Q: How does an antibody grip a site where exposed leucine and proline lie among histidines, backbone groups and charges of both signs? The target is a translation elongation factor-like protein from Chloroflexota.

Target sequence: METYIGVVTHYYNHLGVAVLALSGELKAGDVVHLRGHSTDFYQEARSIEIHHHQVEMGRPGEDIALKVLGPVHEGDKVFLAPEATPTDPAEIDEQWLDEWAR

Starting antibody Fv: VH: QVQLQQSGPELVKPGVSVKISCKASGYTFTDYNIYWVKQRPGQGLEWIGWIDPKNGETKYNEKFKGKATLTADTSSSTASMQLSSLTSEDSAVYFCARLYQERLDYWGQGTSVTVSS VL: DIVLTQSPASLAVSLGQRATISCRASESLDYFLDDYLNWYQQKPGQPPKLLIYRASSLRSGIPARFSGSGSRTDFTLTINPVEADDVATYYCQQGLSDAVTFGSGTKLEIK

The two are predicted to dock like this:
């Protein structure tokens, strides 16, 4: 069961950092599902930052920064996926390219 | 299948300009910044600048401001670098590379520029 | 600018032995619980090839005899065992700043 917890509002190509506007709680270590038109992968939220400071939790109504393993776009949705296994970073690199190249 | 295909070698006279192209394929061109790197014969790697194809934003190494101009054409998935007022110091191999997060994961084959009188 | 000091400048190693290359950064490369130092291999007439990213992550398709270690300012690339195909120049590169910088390179030779 996946729970909607936020949306990507900005993505910085440098370092692959996404800004999320949260509508649900996100704790460091949670597994999230990032989904959009060309985005579909699972990752652990290993660290969360607010105003360049690491925090243990992001709360509804907060904007947080999260390092993401693959490209995301404004409007991509973020779901809490506690039972999912994070996608292998190598698979994100390979599958993303294969899907697009087709 | 990610490929960055650069334009061919250039042999030019001092004082002219040259434009090097870097055509991307196999991925979403606008999702990744393109970096440009200079390598003189027998020397190391030197960052020139980058361009964000999504919006045309650029950043230059201060050493190359006024020398290099970076552009991108999203309709042809091509990044370009123009080098102006060439001197013998500009003789080098120039690479384009794709930035994936923190790393340059795919590189063009390089374009040799030789400035001779 | 983040300065990367690579050592040694050149290294000769027997086939089957271990090669160790050092890279030191002028400031910590730690961000979001990772260290943003990458390693590249470059053979003559070829572009650099990414080997290791974020200090210790092996790029898909790179042989496991390549490994990276270290944190903050001190990093090491290890090649064990060294094979003939490893004759190349190796560069470290910091990716913490969007104004990337490279180490001066280490040339590996077989003795």
């Amino acid at each position: 069961m996946e729970t909607y917890i936020g949306v990507v509002t900005h993505y910085y190509n440098h370092l692959g950092v996404a800004v999320l506007a949260l509508s649900g709680e996100l704790k460091a270590g949670d597994v999230v599902h990032l989904r959009g038109h060309s985005t579909d992968f699972y990752q652990e939220a290993r660290s969360i930052e607010i105003h360049h400071h690491q925090v243990e939790m992001g709360r509804p109504g907060e904007d947080i920064a999260l390092k993401v393993l693959g490209p995301v776009h404004e409007g991509d949705k973020v779901f809490l996926a506690p039972e999912a296994t994070p996608t292998d970073p190598a698979e994100i690199d390979e599958q993303w390219l294969d899907e697009w190249a087709r | 299948q990610v490929q960055l295909q650069q334009s061919g070698p250039e042999l030019v006279k001092p004082g002219v300009s040259v434009k090097i192209s870097c055509k991307a394929s196999g991925y979403t061109f606008t999702d990744y910044n393109i970096y440009w790197v200079k390598q003189r014969p027998g020397q190391g790697l030197e960052w020139i600048g980058w361009i964000d194809p999504k919006n045309g934003e650029t950043k230059y190494n201060e050493k190359f401001k006024g020398k290099a101009t970076l552009t991108a054409d999203t309709s042809s998935s091509t990044a370009s670098m123009q080098l102006s007022s060439l001197t013998s110091e500009d003789s080098a191999v120039y690479f384009c590379a794709r930035l994936y997060q923190e790393r340059l994961d795919y590189w063009g084959q390089g374009t040799s520029v030789t400035v001779s009188s | 600018d983040i300065v990367l000091t690579q050592s040694p400048a050149s290294l000769a190693v027997s086939l089957g032995q271990r090669a160790t290359i050092s890279c030191r950064a002028s400031e910590s490369l730690d961000y979001f619980l990772d260290d943003y130092l990458n390693w590249y291999q470059q053979k003559p007439g070829q572009p650099p090839k990414l080997l290791i990213y974020r200090a210790s992550s092996l790029r898909s398709g790179i042989p496991a005899r390549f490994s990276g270690s270290g944190s903050r300012t001190d990093f090491t690339l290890t090649i064990n065992p060294v094979e003939a195909d490893d004759v190349a120049t190796y560069y470290c590169q910091q990716g913490l700043s969007d104004a990337v910088t490279f180490g001066s390179g280490t040339k590996l030779e077989i003795k």

A: It has to combine nonpolar packing with well-placed polar partners. All structures and binding outcomes here are computed predictions, not measurements. H: and L: mark the antibody's heavy and light chains, target residues have no prefix, and numbering is sequential along each chain.

Q: What does H:D31V + L:S60L do?

A: H:D31 rests on P71 and hydrogen-bonds to H73, while L:S60 grazes A90. The pair is expected to reduce affinity, so the start remains the working design. No reliable pose emerges to show which mutation matters.

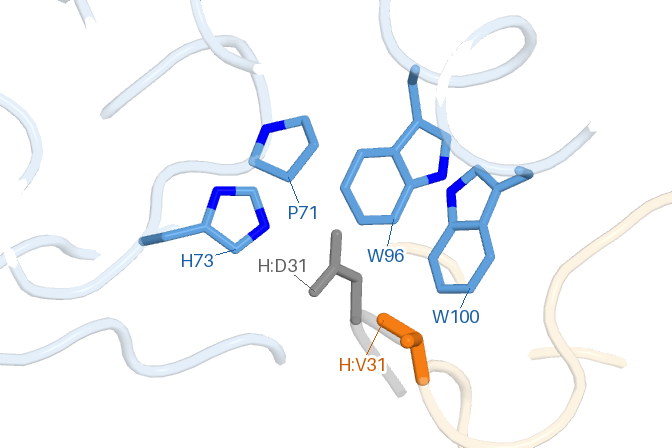
H:D31V with P71, H73, W96 and W100, showing the old side chain in gray, the new in orange and target residues in blue. In every panel, a dashed line is a polar contact in that particular model; a bond that most other predictions lack is treated as absent in the text.

Q: And H:Y100F?

A: H:Y100 lies against P71 and D93, hydrogen-bonding to D93 and the L69 backbone. Removing its hydroxyl is expected to enhance affinity, and the working design adopts H:Y100F. Phenylalanine only brushes L69, G70, P71 and D93, while L:D34 gains a salt bridge to K67. Perhaps the hydroxyl's bonds do not repay the cost of shedding water.

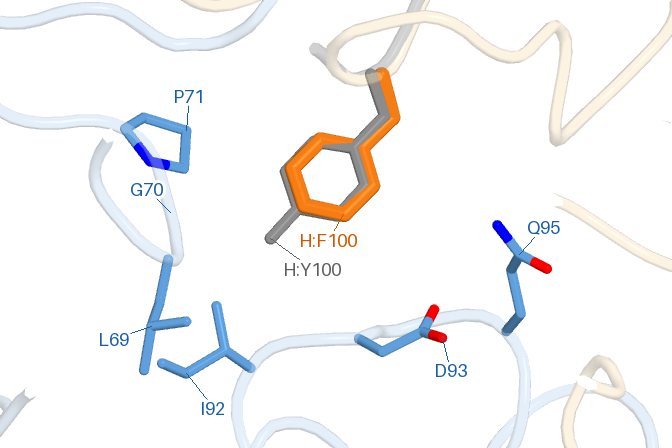
H:Y100F with L69, G70, P71 and D93.

Q: What about H:E102W?

A: H:E102 hardly reaches L15. Tryptophan is expected to reduce affinity sharply. It packs against H14 and L15 and bonds to the H14 backbone, but the pose shifts and H:Q101 loses its L15 contacts. The bulky ring may displace the loop.

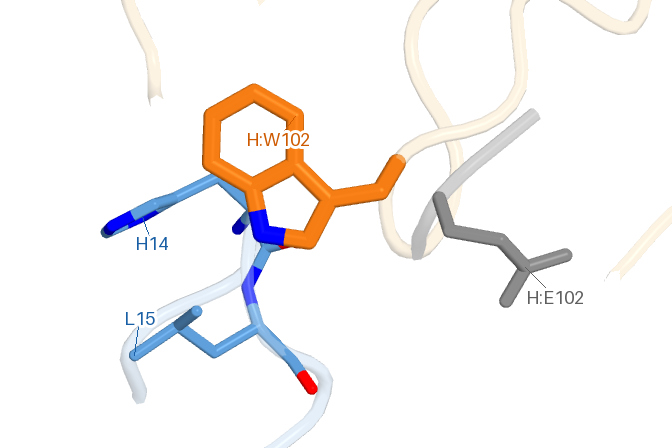
H:E102W with H14 and L15.

Q: How does L:D34K fare?

A: L:D34 forms the salt bridge with K67. Reduced affinity is expected. The antibody sits differently, with the lysine just reaching E99, plausibly because K67 now repels it.

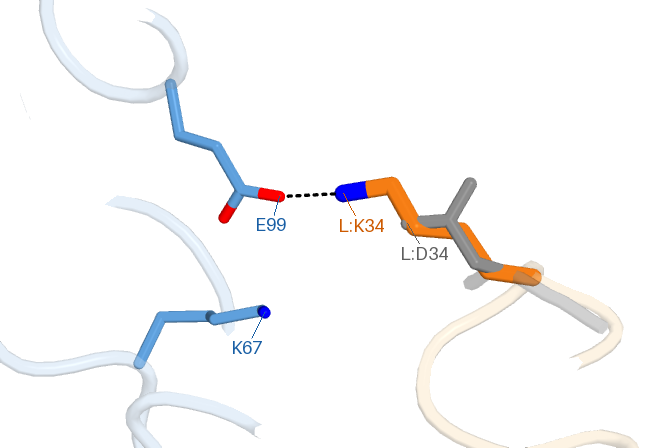
L:D34K with K67 and E99, the old binder overlaid on the new pose.

Q: And L:G95S + L:L96M?

A: Both original residues hydrogen-bond to H14 through their backbones. Together the mutations are expected to reduce affinity greatly, and no dependable pose results. Losing glycine's flexibility could distort the loop, but neither change is isolated.

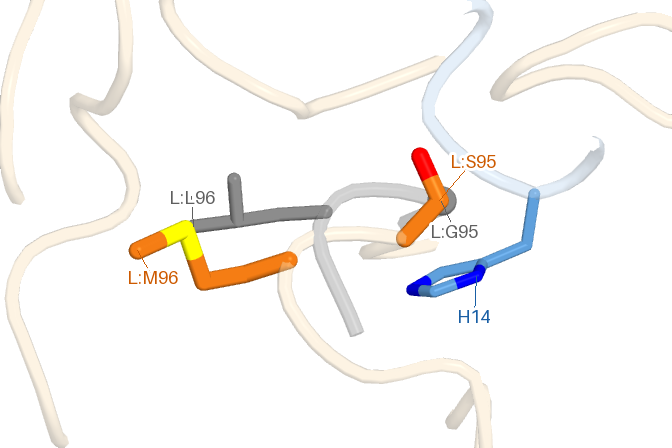
L:G95S + L:L96M with H14.

Q: What happens with H:D31H?

A: H:D31 touches P71 and H73, hydrogen-bonding to the latter. Histidine is expected to reduce affinity. It keeps the H73 contacts but loses P71, and H:L99 leaves H14. Aspartate's size or charge may matter beyond the hydrogen bond.

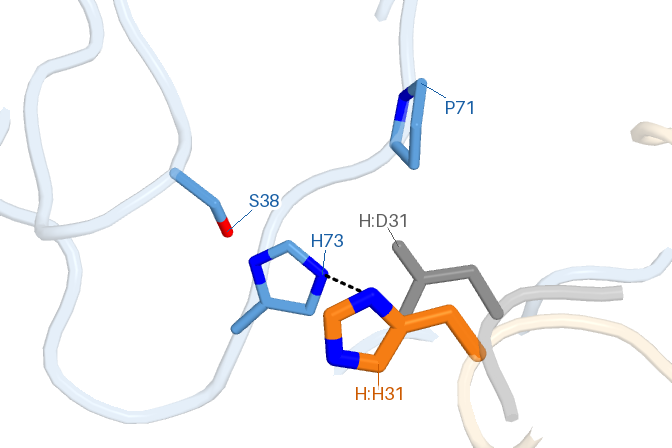
H:D31H with S38, P71 and H73.

Q: What about H:K54E + H:F100Y?

A: H:K54 skims Y11 and N13, and H:F100 skims L69, G70, P71 and D93. A large reduction in affinity is expected, with no trustworthy pose. Restoring tyrosine probably undoes the earlier gain, but the charge reversal's share is unknown.

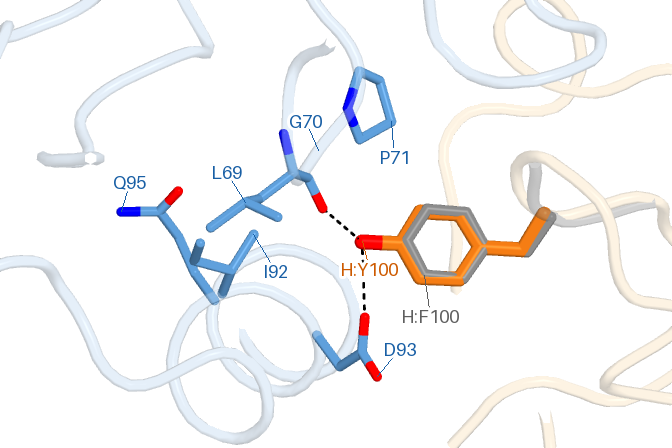
H:F100Y with L69, G70, P71 and D93.

Q: And H:N33E + L:D98E?

A: H:N33 packs against and hydrogen-bonds to N13, while L:D98 rests on H14. This round is expected to enhance affinity, and both mutations join the working design. The glutamates keep the N13 bond and H14 packing. The pose shifts, adding hydrogen bonds from H:L99 to N13 and H:Q101 to Y11 and settling H:F100 on P71, though some other contacts lapse. Longer side chains may permit better seating, but neither earns the credit alone.

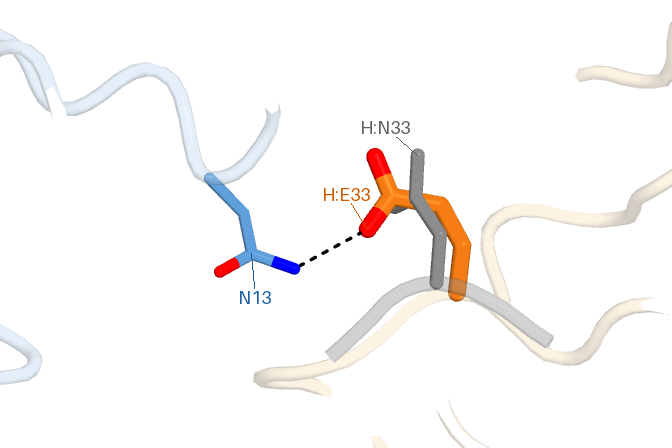
H:N33E with N13.

Q: What does H:Q101R do?

A: H:Q101 hydrogen-bonds to Y11 and the backbones of N13, L15 and V68, and packs against L15 and G16. Arginine is expected to reduce affinity severely. No reliable pose appears; a longer, charged side chain probably cannot fit this network.

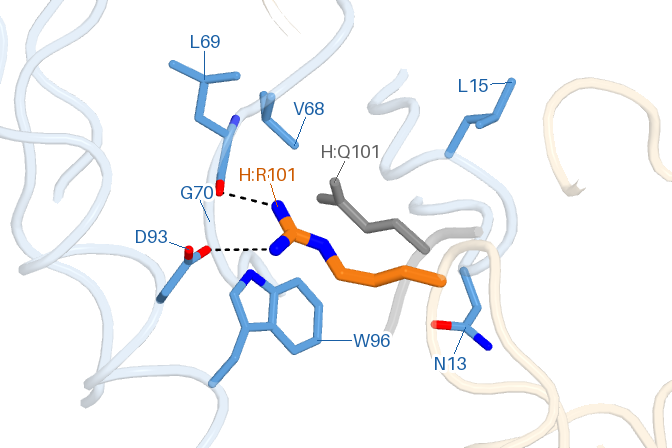
H:Q101R with N13, L15, V68 and G70.

Q: How about H:F100T?

A: H:F100 now covers G70 and P71. Threonine is expected to reduce affinity. It merely grazes N13, and H:Q101 loses its packing against L15. The small side chain seems unable to replace the ring's flat surface.

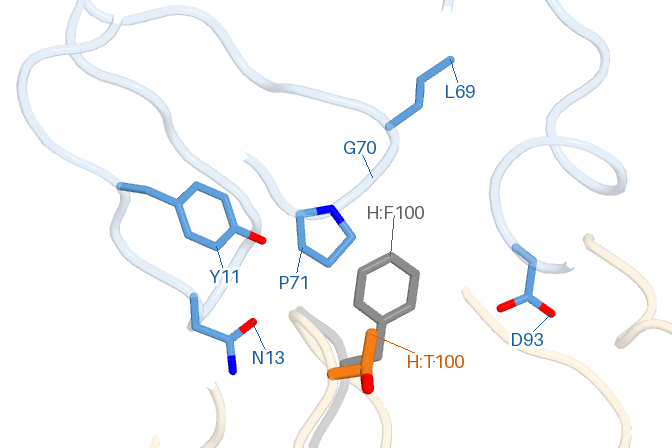
H:F100T with N13, G70 and P71.

Q: And H:E33L + H:Q101G?

A: H:E33 bonds to N13, and H:Q101 holds its network around Y11, N13, L15 and V68. Greatly reduced affinity is expected, and the pose is unresolved. Both mutations remove hydrogen-bonding side chains, so either could be responsible.

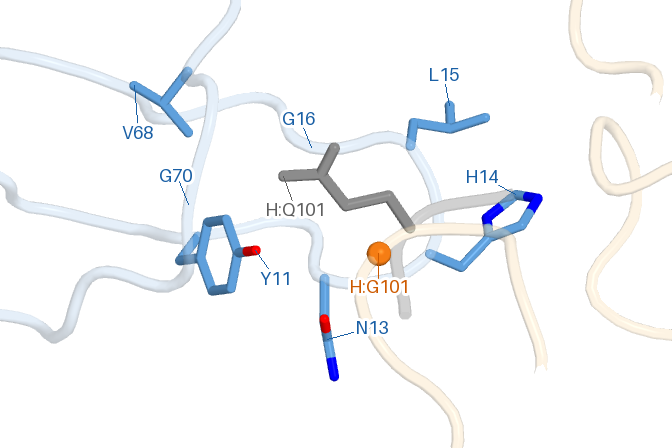
H:Q101G with Y11, N13, L15, G16 and V68.

Q: What comes of H:Y106E + L:L96F?

A: H:Y106 has no consistent target contact, and the L:L96 backbone bonds to H14. The pair is expected to reduce affinity. That bond survives and H:E106 stays unengaged, but the L:Y31 bond to E49 and some packing on L15 and Q54 disappear. Contacts at the mutated positions do not explain this.

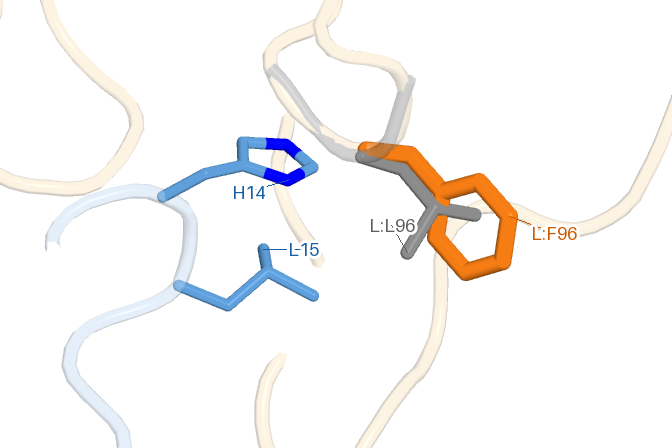
L:L96F with H14 and L15.

Q: What about H:F100R + L:G95T?

A: H:F100 lies on G70 and P71, and the L:G95 backbone bonds to H14. This round is expected to reduce affinity. Arginine keeps P71 and forms a salt bridge with D93, but threonine loses the H14 bond, and H:Q101 loses backbone pairing with N13 and L15. Those losses may outweigh the new bridge.

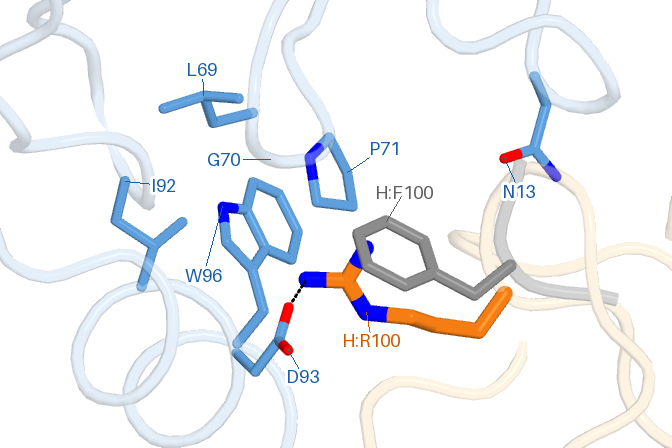
H:F100R with G70, P71 and D93.

Q: And H:Q101K + L:S97N?

A: H:Q101 links Y11, N13, L15 and V68, whereas L:S97 only brushes H14. The expectation is a steep reduction in affinity, without a credible pose. Losing glutamine is the likelier cause, given H:Q101R, although this pair cannot establish that.

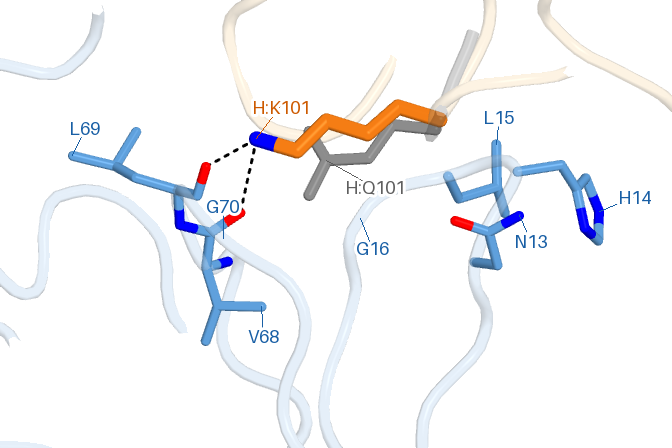
H:Q101K with N13, L15, G16 and V68.

Q: How does H:D31N + L:G95M fare?

A: H:D31 bonds to H73, and the L:G95 backbone to H14. These mutations are expected to reduce affinity substantially. In a shifted pose, asparagine meets W96 and W100, and methionine leans on H14. The new packing apparently fails to make up for both lost hydrogen bonds and two more at N13.

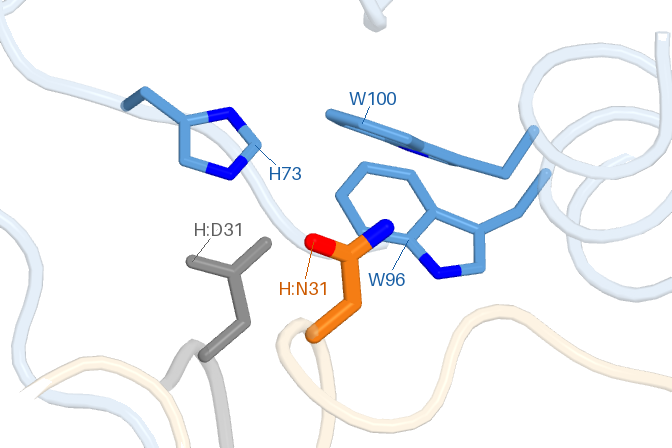
H:D31N with H73, W96 and W100.

Q: What does H:E102G do?

A: H:E102 makes only glancing contact with L15. Glycine is expected to enhance affinity and enters the working design. Its backbone pairs with that of H14, H:L99 packs against H14, and L:Y36 bonds to the L15 backbone, although H:Q101 gives up its L15 contacts. Tryptophan also pairs with H14, so glycine's advantage probably lies in doing so without bulk.

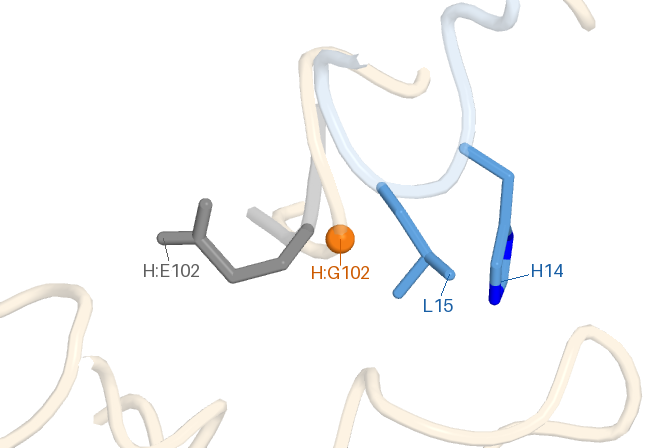
H:E102G with H14 and L15.

Q: Which design is best overall?

A: The one carrying H:N33E + H:Y100F + H:E102G + L:D98E. This combination is expected to enhance affinity greatly over the start, and its interface is predicted with confidence.

Final sequence: VH: QVQLQQSGPELVKPGVSVKISCKASGYTFTDYEIYWVKQRPGQGLEWIGWIDPKNGETKYNEKFKGKATLTADTSSSTASMQLSSLTSEDSAVYFCARLFQGRLDYWGQGTSVTVSS VL: DIVLTQSPASLAVSLGQRATISCRASESLDYFLDDYLNWYQQKPGQPPKLLIYRASSLRSGIPARFSGSGSRTDFTLTINPVEADDVATYYCQQGLSEAVTFGSGTKLEIK

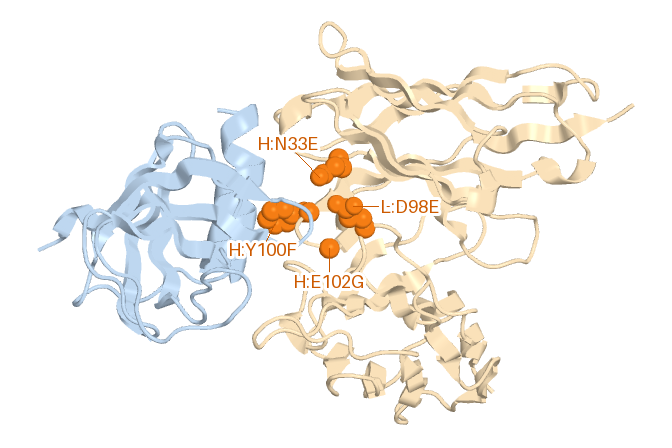
The final complex, with the target pale blue, the binder pale orange and side chains that differ from the start as orange spheres.

Q: So what does this target want from a binder?

A: The predictions favor close hydrogen bonding along N13, H14 and L15. That means glutamine at H:101, reaching Y11 and the V68 backbone, and glycine at H:102. Glutamates at H:33 and L:98 are favored as a pair, facing N13 and H14. Around this core, the preferences are phenylalanine at H:100 over G70 and P71, aspartate at H:31 beside H73, and an acid at L:34 for R46 and K67.

They disfavor a bulky ring at H:102, a positive charge at L:34 or H:101, and tyrosine or threonine at H:100. Keeping L:G95 also looks prudent, although its replacements all come with a second mutation. A new salt bridge or packing contact is not in itself a sign of higher predicted affinity.